The target is the C-terminal domain of SAGA complex subunit Sgf29 from Schizosaccharomyces pombe.

Target sequence: NTVTFTPGMSVAFKLPYTRHNEGGDWIQCIIIKVTGEGAKQRFEVQDPEPDDDGNAGQIYKTTANHLIQIPAKGTPLPPISPKTNVLARYPETTTFYRAEVIRTLPDGSCKLRFEGEEEVGKETVVERHLVLEYNG

Starting minibinder sequence: SEEEADARIDELFARLKALAPRIESPRALREYVPIRFQATIMRRRGAPEEELEAFLLDGIEEMEELLQ

The predicted pose of the binder on its target:
Amino acid sequence: NTVTFTPGMSVAFKLPYTRHNEGGDWIQCIIIKVTGEGAKQRFEVQDPEPDDDGNAGQIYKTTANHLIQIPAKGTPLPPISPKTNVLARYPETTTFYRAEVIRTLPDGSCKLRFEGEEEVGKETVVERHLVLEYNG
Amino acid sequence: SEEEADARIDELFARLKALAPRIESPRALREYVPIRFQATIMRRRGAPEEELEAFLLDGIEEMEELLQ
């Protein structure tokens, strides 16, 4: 299971630090530069959201183990089994959070429960391409 | 006391929730949602009340500064 990361690709990028956890949050970025080969590959990714002052989003230098490809909308993707833990983009944000899949809906989207949702049992529908399988 | 800590935590959650109408940009929402989510997870998992209170206070201060 190998992903070839290329410039222009949308990825979830694991921030090196947030006050909320040791591993940081996963934010949506775009790969803007790839250098090196194989295990020595390095990536520059850019947060597409402007900062508070309206300047271009921050650029991060990182490695493949901090990236997960975000499939393009419309990409054929297999359904994800119920009870699978995933990363999913929270509505109206560009950040991915941990969630549990409840089931796949007829249109292919996922009904899931975000771990941090205040309302117990709240279910949220997220498009399939914004639901990322993650091993840990 | 435990009762006093619960009341302070309830008030801090209410203060954090009261910020929601002031969240008017995707950037502000990106900062706000993780704070709400983590505080909820901490309470659900029984984190020490002192730790949860400090987290909420820090999060509210960060959001107040961002929203001014």
């Amino acid at each position: 299971n190998t992903v070839t990361f290329t410039p222009g690709m949308s990825v979830a990028f694991k921030l090196p630090y947030t006050r909320h956890n040791e591993g940081g949050d996963w934010i949506q970025c775009i790969i803007i530069k790839v250098t090196g080969e194989g295990a020595k590959q390095r990536f520059e990714v850019q947060d597409p959201e402007p900062d508070d002052d309206g300047n271009a989003g921050q650029i991060y230098k990182t490695t493949a183990n901090h990236l997960i490809q975000i499939p393009a909308k419309g990409t054929p993707l297999p359904p994800i089994s119920p009870k699978t833990n995933v990363l999913a983009r929270y509505p109206e944000t560009t950040t991915f959070y941990r969630a549990e899949v409840i089931r796949t809906l007829p249109d292919g989207s996922c009904k899931l429960r975000f771990e941090g949702e205040e309302e117990v049992g709240k279910e949220t529908v997220v498009e399939r391409h914004l639901v990322l399988e993650y091993n840990g | 006391s435990e009762e006093e800590a619960d009341a302070r935590i309830d008030e801090l959650f209410a203060r954090l929730k009261a910020l929601a109408p002031r969240i008017e940009s995707p950037r502000a929402l990106r900062e706000y949602v993780p704070i709400r989510f983590q505080a909820t997870i901490m309470r659900r998992r029984g984190a020490p009340e002192e730790e949860l209170e400090a987290f909420l206070l820090d999060g509210i201060e960060e959001m107040e500064e961002l929203l001014q």

All structures and binding effects below are inferred by computation, not measured.

## Mutant 1: R30S

Judged against the starting sequence, R30S has a predicted hold that is neither firmer nor looser. Arg30, in binder helix 2, forms a salt bridge with target Asp47. The serine mutant cannot be placed reliably, so its contacts are unknown, and the starting design remains the parent sequence.

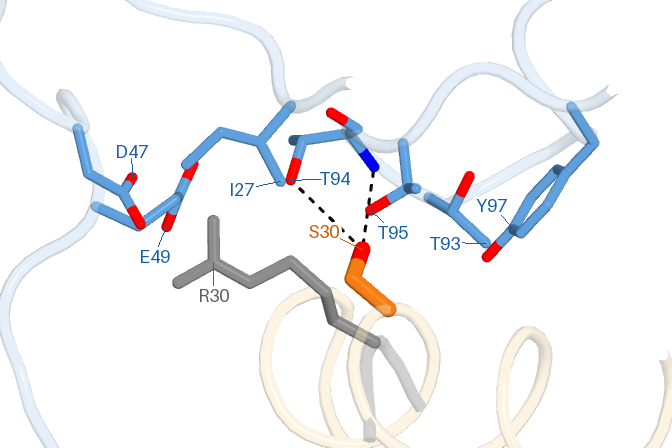
R30S near target Asp47, Thr94, Thr95 and Tyr97, with the old side chain gray, the new one orange and target residues blue. Only one of the repeated predictions is pictured each time, with dashes for its possible hydrogen bonds; some don't hold up in repeat predictions, and the text doesn't count them.

## Mutant 2: R45K

R45K tends to leave predicted binding alone and is not kept. Arg45, in binder helix 2, pairs with target Glu115 but lies near the similarly charged Arg98. The lysine mutant's placement is too uncertain to interpret.

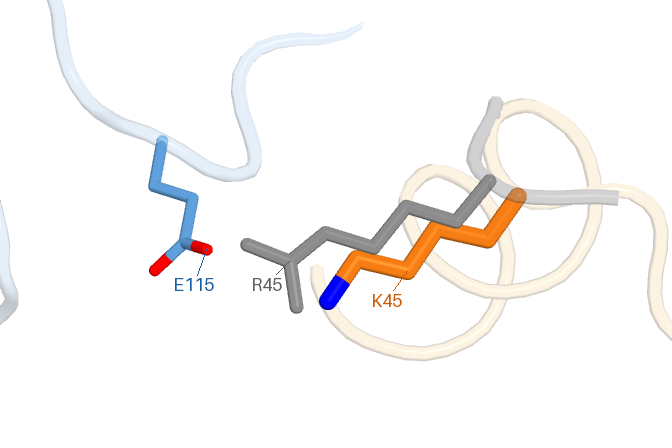
R45K beside target Glu115.

## Mutant 3: P34S

P34S probably improves binding, as modelled, and enters the parent sequence. Pro34, in binder helix 2, rests against target His20 and Tyr97, whereas serine hydrogen-bonds to Tyr97. That bond may explain the gain, and removing proline also frees a backbone amide within the helix.

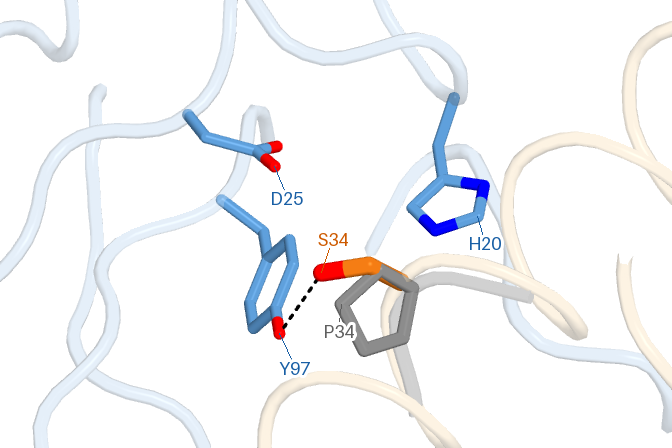
P34S with target His20, Asp25 and Tyr97.

## Mutant 4: R30F

Modelling R30F suggests poorer binding, so it is dropped. Binder Arg30 now lies against target Ile27 and Thr95 while pairing with Asp47. Phenylalanine yields no dependable bound structure; a bulky, nonpolar ring plausibly suits this largely polar site badly.

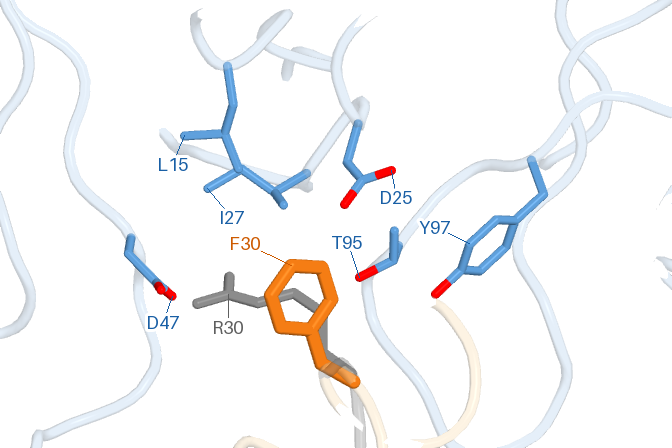
R30F near target Ile27, Asp47, Thr95 and Tyr97.

## Mutant 5: S1G

Against the parent sequence, the predicted hold of S1G is about the same, and the edit is set aside. Neither residue, at the binder's N-terminal loop, makes lasting contact with the target.

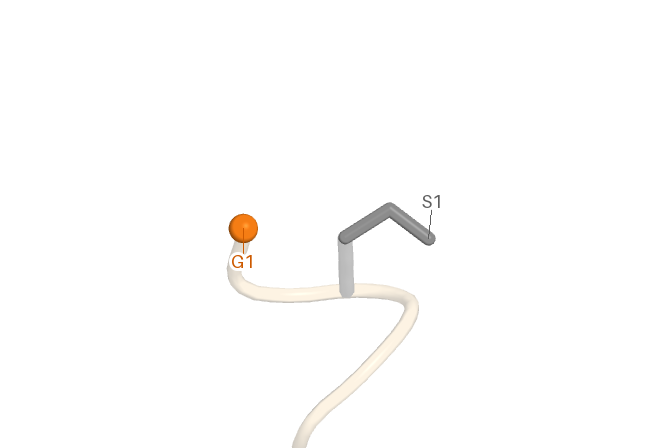
S1G, with no target residue close enough to draw.

## Mutant 6: R30S

R30S, now alongside Ser34, greatly improves predicted binding and is carried forward. The binder gives up arginine's contacts with target Ile27, Thr95 and Asp47. Instead, Ser30 hydrogen-bonds to the side chain and backbone of target Thr94, to Thr95 and, through its own backbone, to Tyr97. Binder Ser34 also gains packing and a backbone hydrogen bond with that tyrosine.

A small polar residue may let helix 2 settle closer to the target. The same edit is neutral with Pro34, so its benefit appears to depend on P34S.

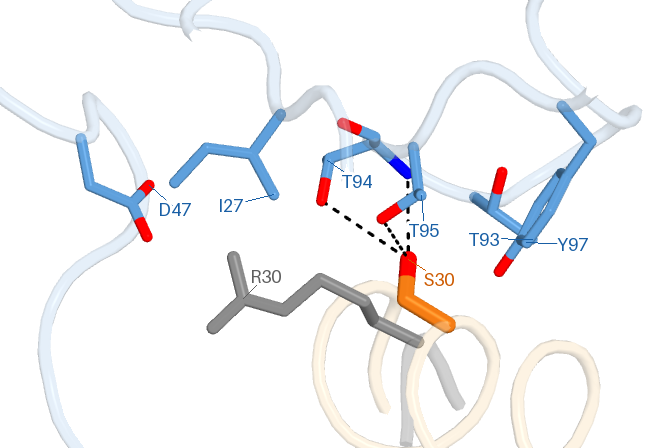
R30S with target Asp47, Thr94, Thr95 and Tyr97.

## Mutant 7: A18S

A18S probably makes no difference to binding, as computed, and is not retained. Neither alanine nor serine at this position in binder helix 1 steadily engages the target.

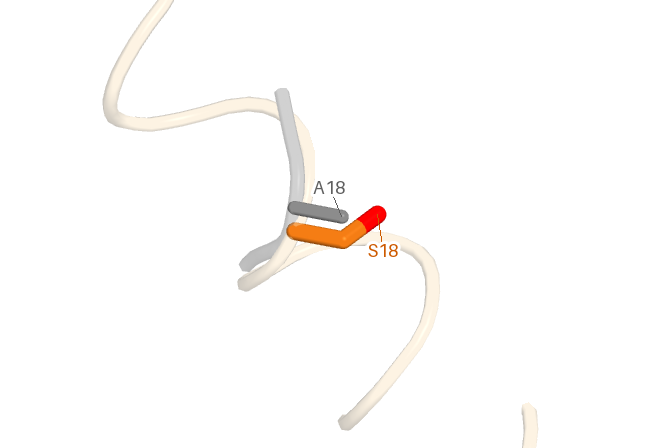
A18S, with no target residue within drawing distance.

## Mutant 8: E62T

Modelling E62T suggests far poorer binding, and the parent sequence stands. Glu62, in binder helix 3, lies against target Arg19 and hydrogen-bonds to His20. Threonine swaps those roles, bonding to Arg19 and touching His20, and the binder sits differently. This basic loop may favor glutamate's reach and negative charge.

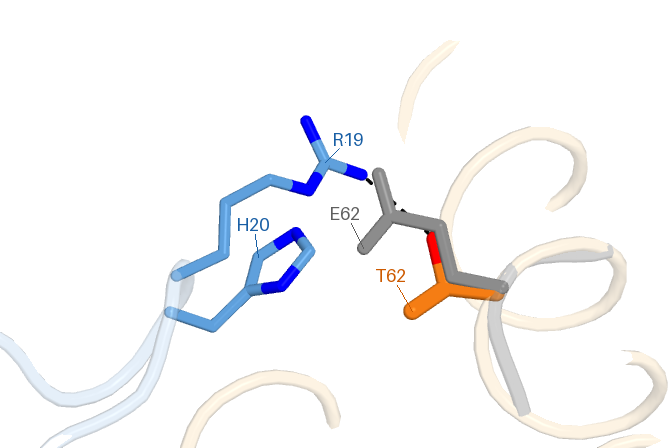
E62T near target Arg19 and His20, with the old binder laid onto the new pose.

## Mutant 9: L29H

Compared with the parent sequence, L29H is expected to hold the target about equally well and is not adopted. Both side chains, in binder helix 2, rest on target Glu92 and Thr93, suggesting that this contact tolerates added polarity.

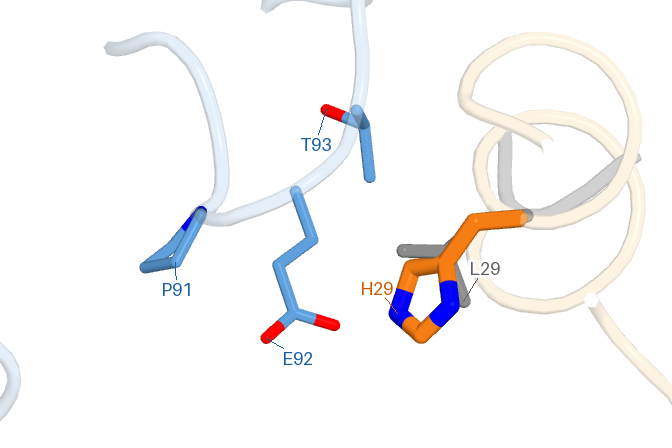
L29H beside target Pro91, Glu92 and Thr93.

## Mutant 10: R36K

R36K tends to improve predicted binding slightly and joins the parent sequence. Arg36, in binder helix 2, forms a salt bridge with target Glu118, while lysine only grazes Gly116 and Glu117. Binder Lys17 takes over the pairing with Glu118, and binder Glu31 pairs with target Arg19. The small gain may therefore come from rearranged charge pairs.

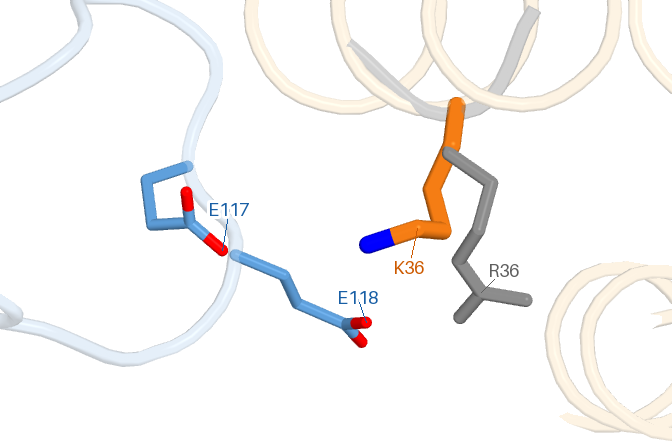
R36K near target Glu117 and Glu118.

## Mutant 11: T40H

T40H probably impairs binding, as modelled, and is discarded. Thr40, in binder helix 2, fits against target Gly116 and Glu118; histidine retains only the Glu118 contact. The salt bridges of binder Lys17 and Glu31 also disappear. The ring may be too large to sit snugly against this target loop.

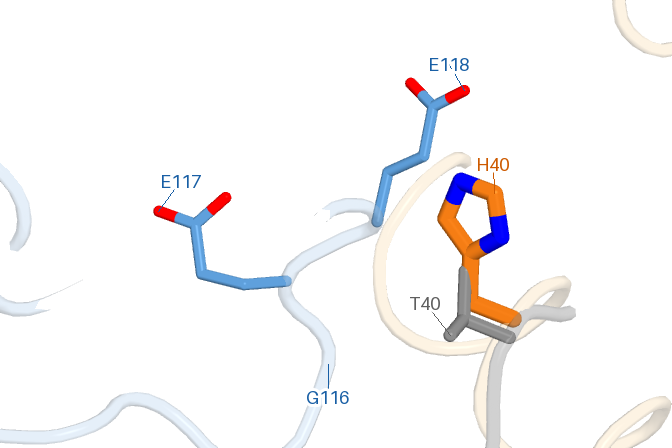
T40H against target Gly116, Glu117 and Glu118.

## Mutant 12: L29F

Modelling L29F suggests unchanged binding, so binder Leu29 stays. Phenylalanine touches target Glu92 and Thr93 just as leucine and histidine do, and its extra bulk brings no evident advantage.

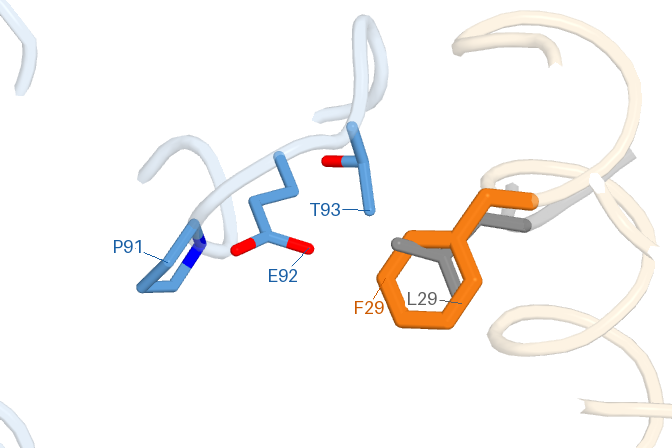
L29F beside target Pro91, Glu92 and Thr93.

## Mutant 13: G59Y

Judged against the parent sequence, G59Y has a looser predicted hold and is dropped. Gly59, in binder helix 3, has no stable target contact, and tyrosine merely brushes target Arg19. Meanwhile, binder Lys17 loses target Glu118, and binder Arg27 trades its bonds to target Asp47 and Glu49 for one to Asp52. The cost of the added bulk may thus be indirect.

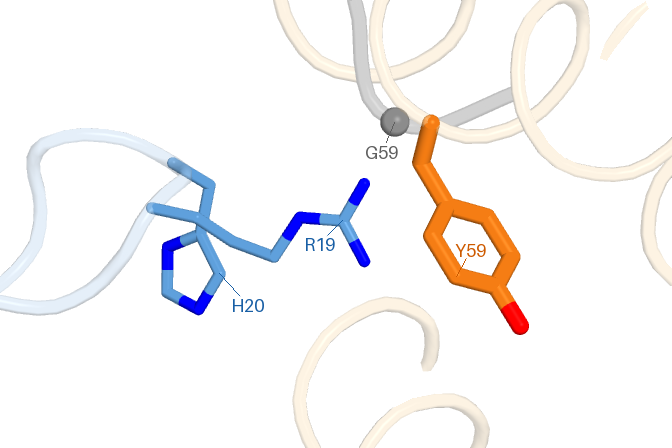
G59Y near target Arg19 and His20.

## Mutant 14: S30R

The reversion S30R greatly worsens predicted binding, so binder Ser30 remains. Arginine recovers its salt bridge with target Asp47 but forfeits the hydrogen bonds to Thr94 and Thr95, and binder Ser34 loses its backbone bond to target Tyr97. The short-range hydrogen bonds appear to be worth much more than the charge pair.

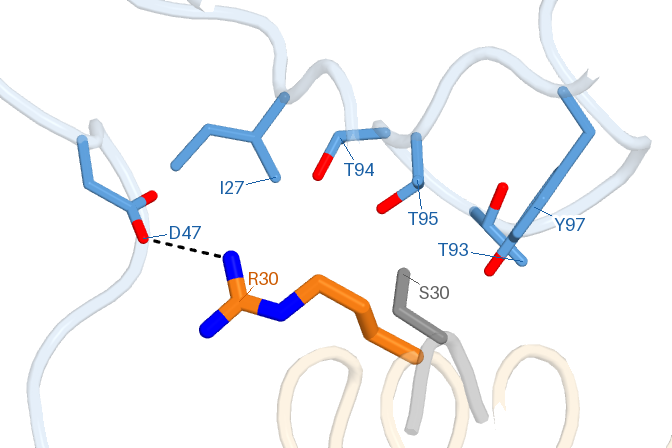
S30R with target Asp47, Thr94, Thr95 and Tyr97.

## Mutant 15: R44S

R44S probably weakens binding, as computed, and is not kept. Arg44, in binder helix 2, hydrogen-bonds to the backbone of target Glu115 and Glu117. Serine makes no persistent contact, presumably because it is too short to span the gap.

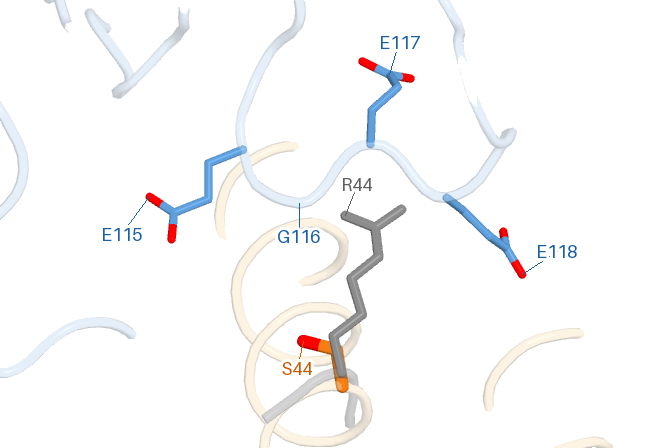
R44S opposite target Glu115 through Glu118.

## Mutant 16: T40S

Modelling T40S suggests much the same binding, and binder Thr40 is retained. Serine still lies against target Glu118 and replaces threonine's packing at Gly116 with a hydrogen bond to its backbone. Together with T40H, this points to a preference for small residues.

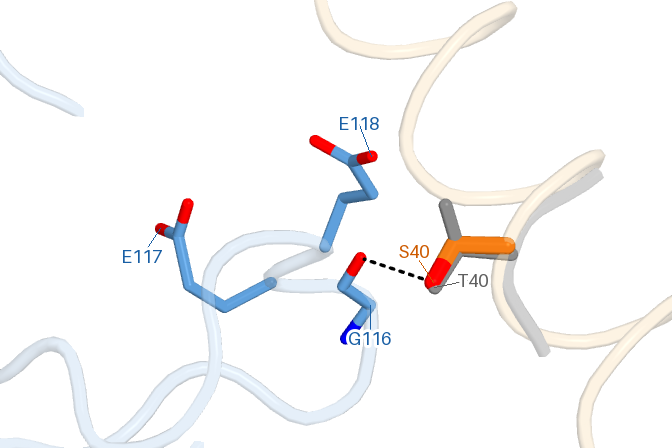
T40S against target Gly116, Glu117 and Glu118.

## Mutant 17: R44K

Relative to the parent sequence, the predicted hold of R44K is neither firmer nor looser, so binder Arg44 stays. Lysine preserves the backbone hydrogen bonds to target Glu115 and Glu117, suggesting that either long, positively charged donor suffices.

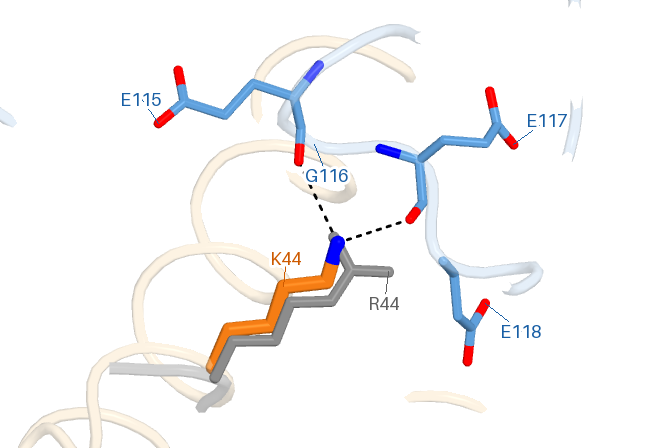
R44K opposite target Glu115 through Glu118.

## Mutant 18: K17E

K17E tends to worsen predicted binding and is rejected. Lys17, in binder helix 1, forms a salt bridge with target Glu118, whereas glutamate brings two negative charges together. Repulsion is the likely cause, even though binder Lys36 now pairs with that target residue.

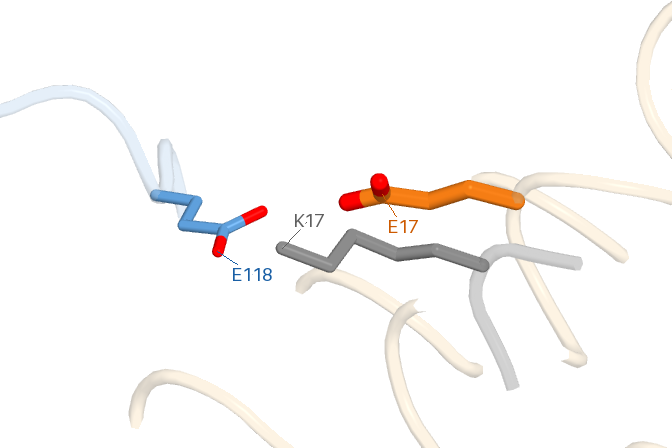
K17E beside target Glu118.

## Final design and target preferences

The best design carries R30S, P34S and R36K. It is predicted to bind far better than the starting design, with a confidently modelled interface.

Final sequence: SEEEADARIDELFARLKALAPRIESPRALSEYVSIKFQATIMRRRGAPEEELEAFLLDGIEEMEELLQ

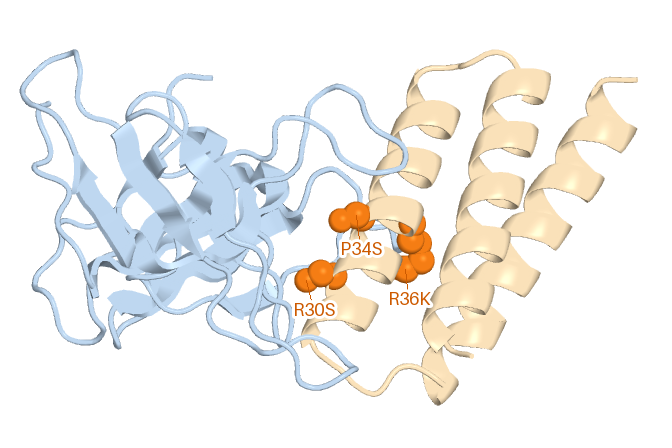
The final complex, with the target pale blue, the binder pale orange and the side chains changed by R30S, P34S and R36K as orange spheres.

The predictions favor an interface carried by binder helix 2, with serines at positions 30 and 34 hydrogen-bonding to target Thr94, Thr95, Tyr97 and Asp25. Beside them, binder Val33 and Phe37 cover target Tyr90 and Tyr97, with Phe37 also reaching Phe114, although neither hydrophobic position is tested by an edit.

Along the target's acidic loop from Glu115 to Glu118, the favored binder has a small residue at position 40, arginine or lysine at 44, lysine at 17 and, marginally, lysine at 36. Glutamate is preferred to threonine at binder position 62, facing target Arg19, while position 29 accepts leucine, histidine or phenylalanine.

In the binder, the predictions disfavor proline at 34, bulky side chains at 30, 40 or 59, shortening to serine at 44, and negative charge at 17.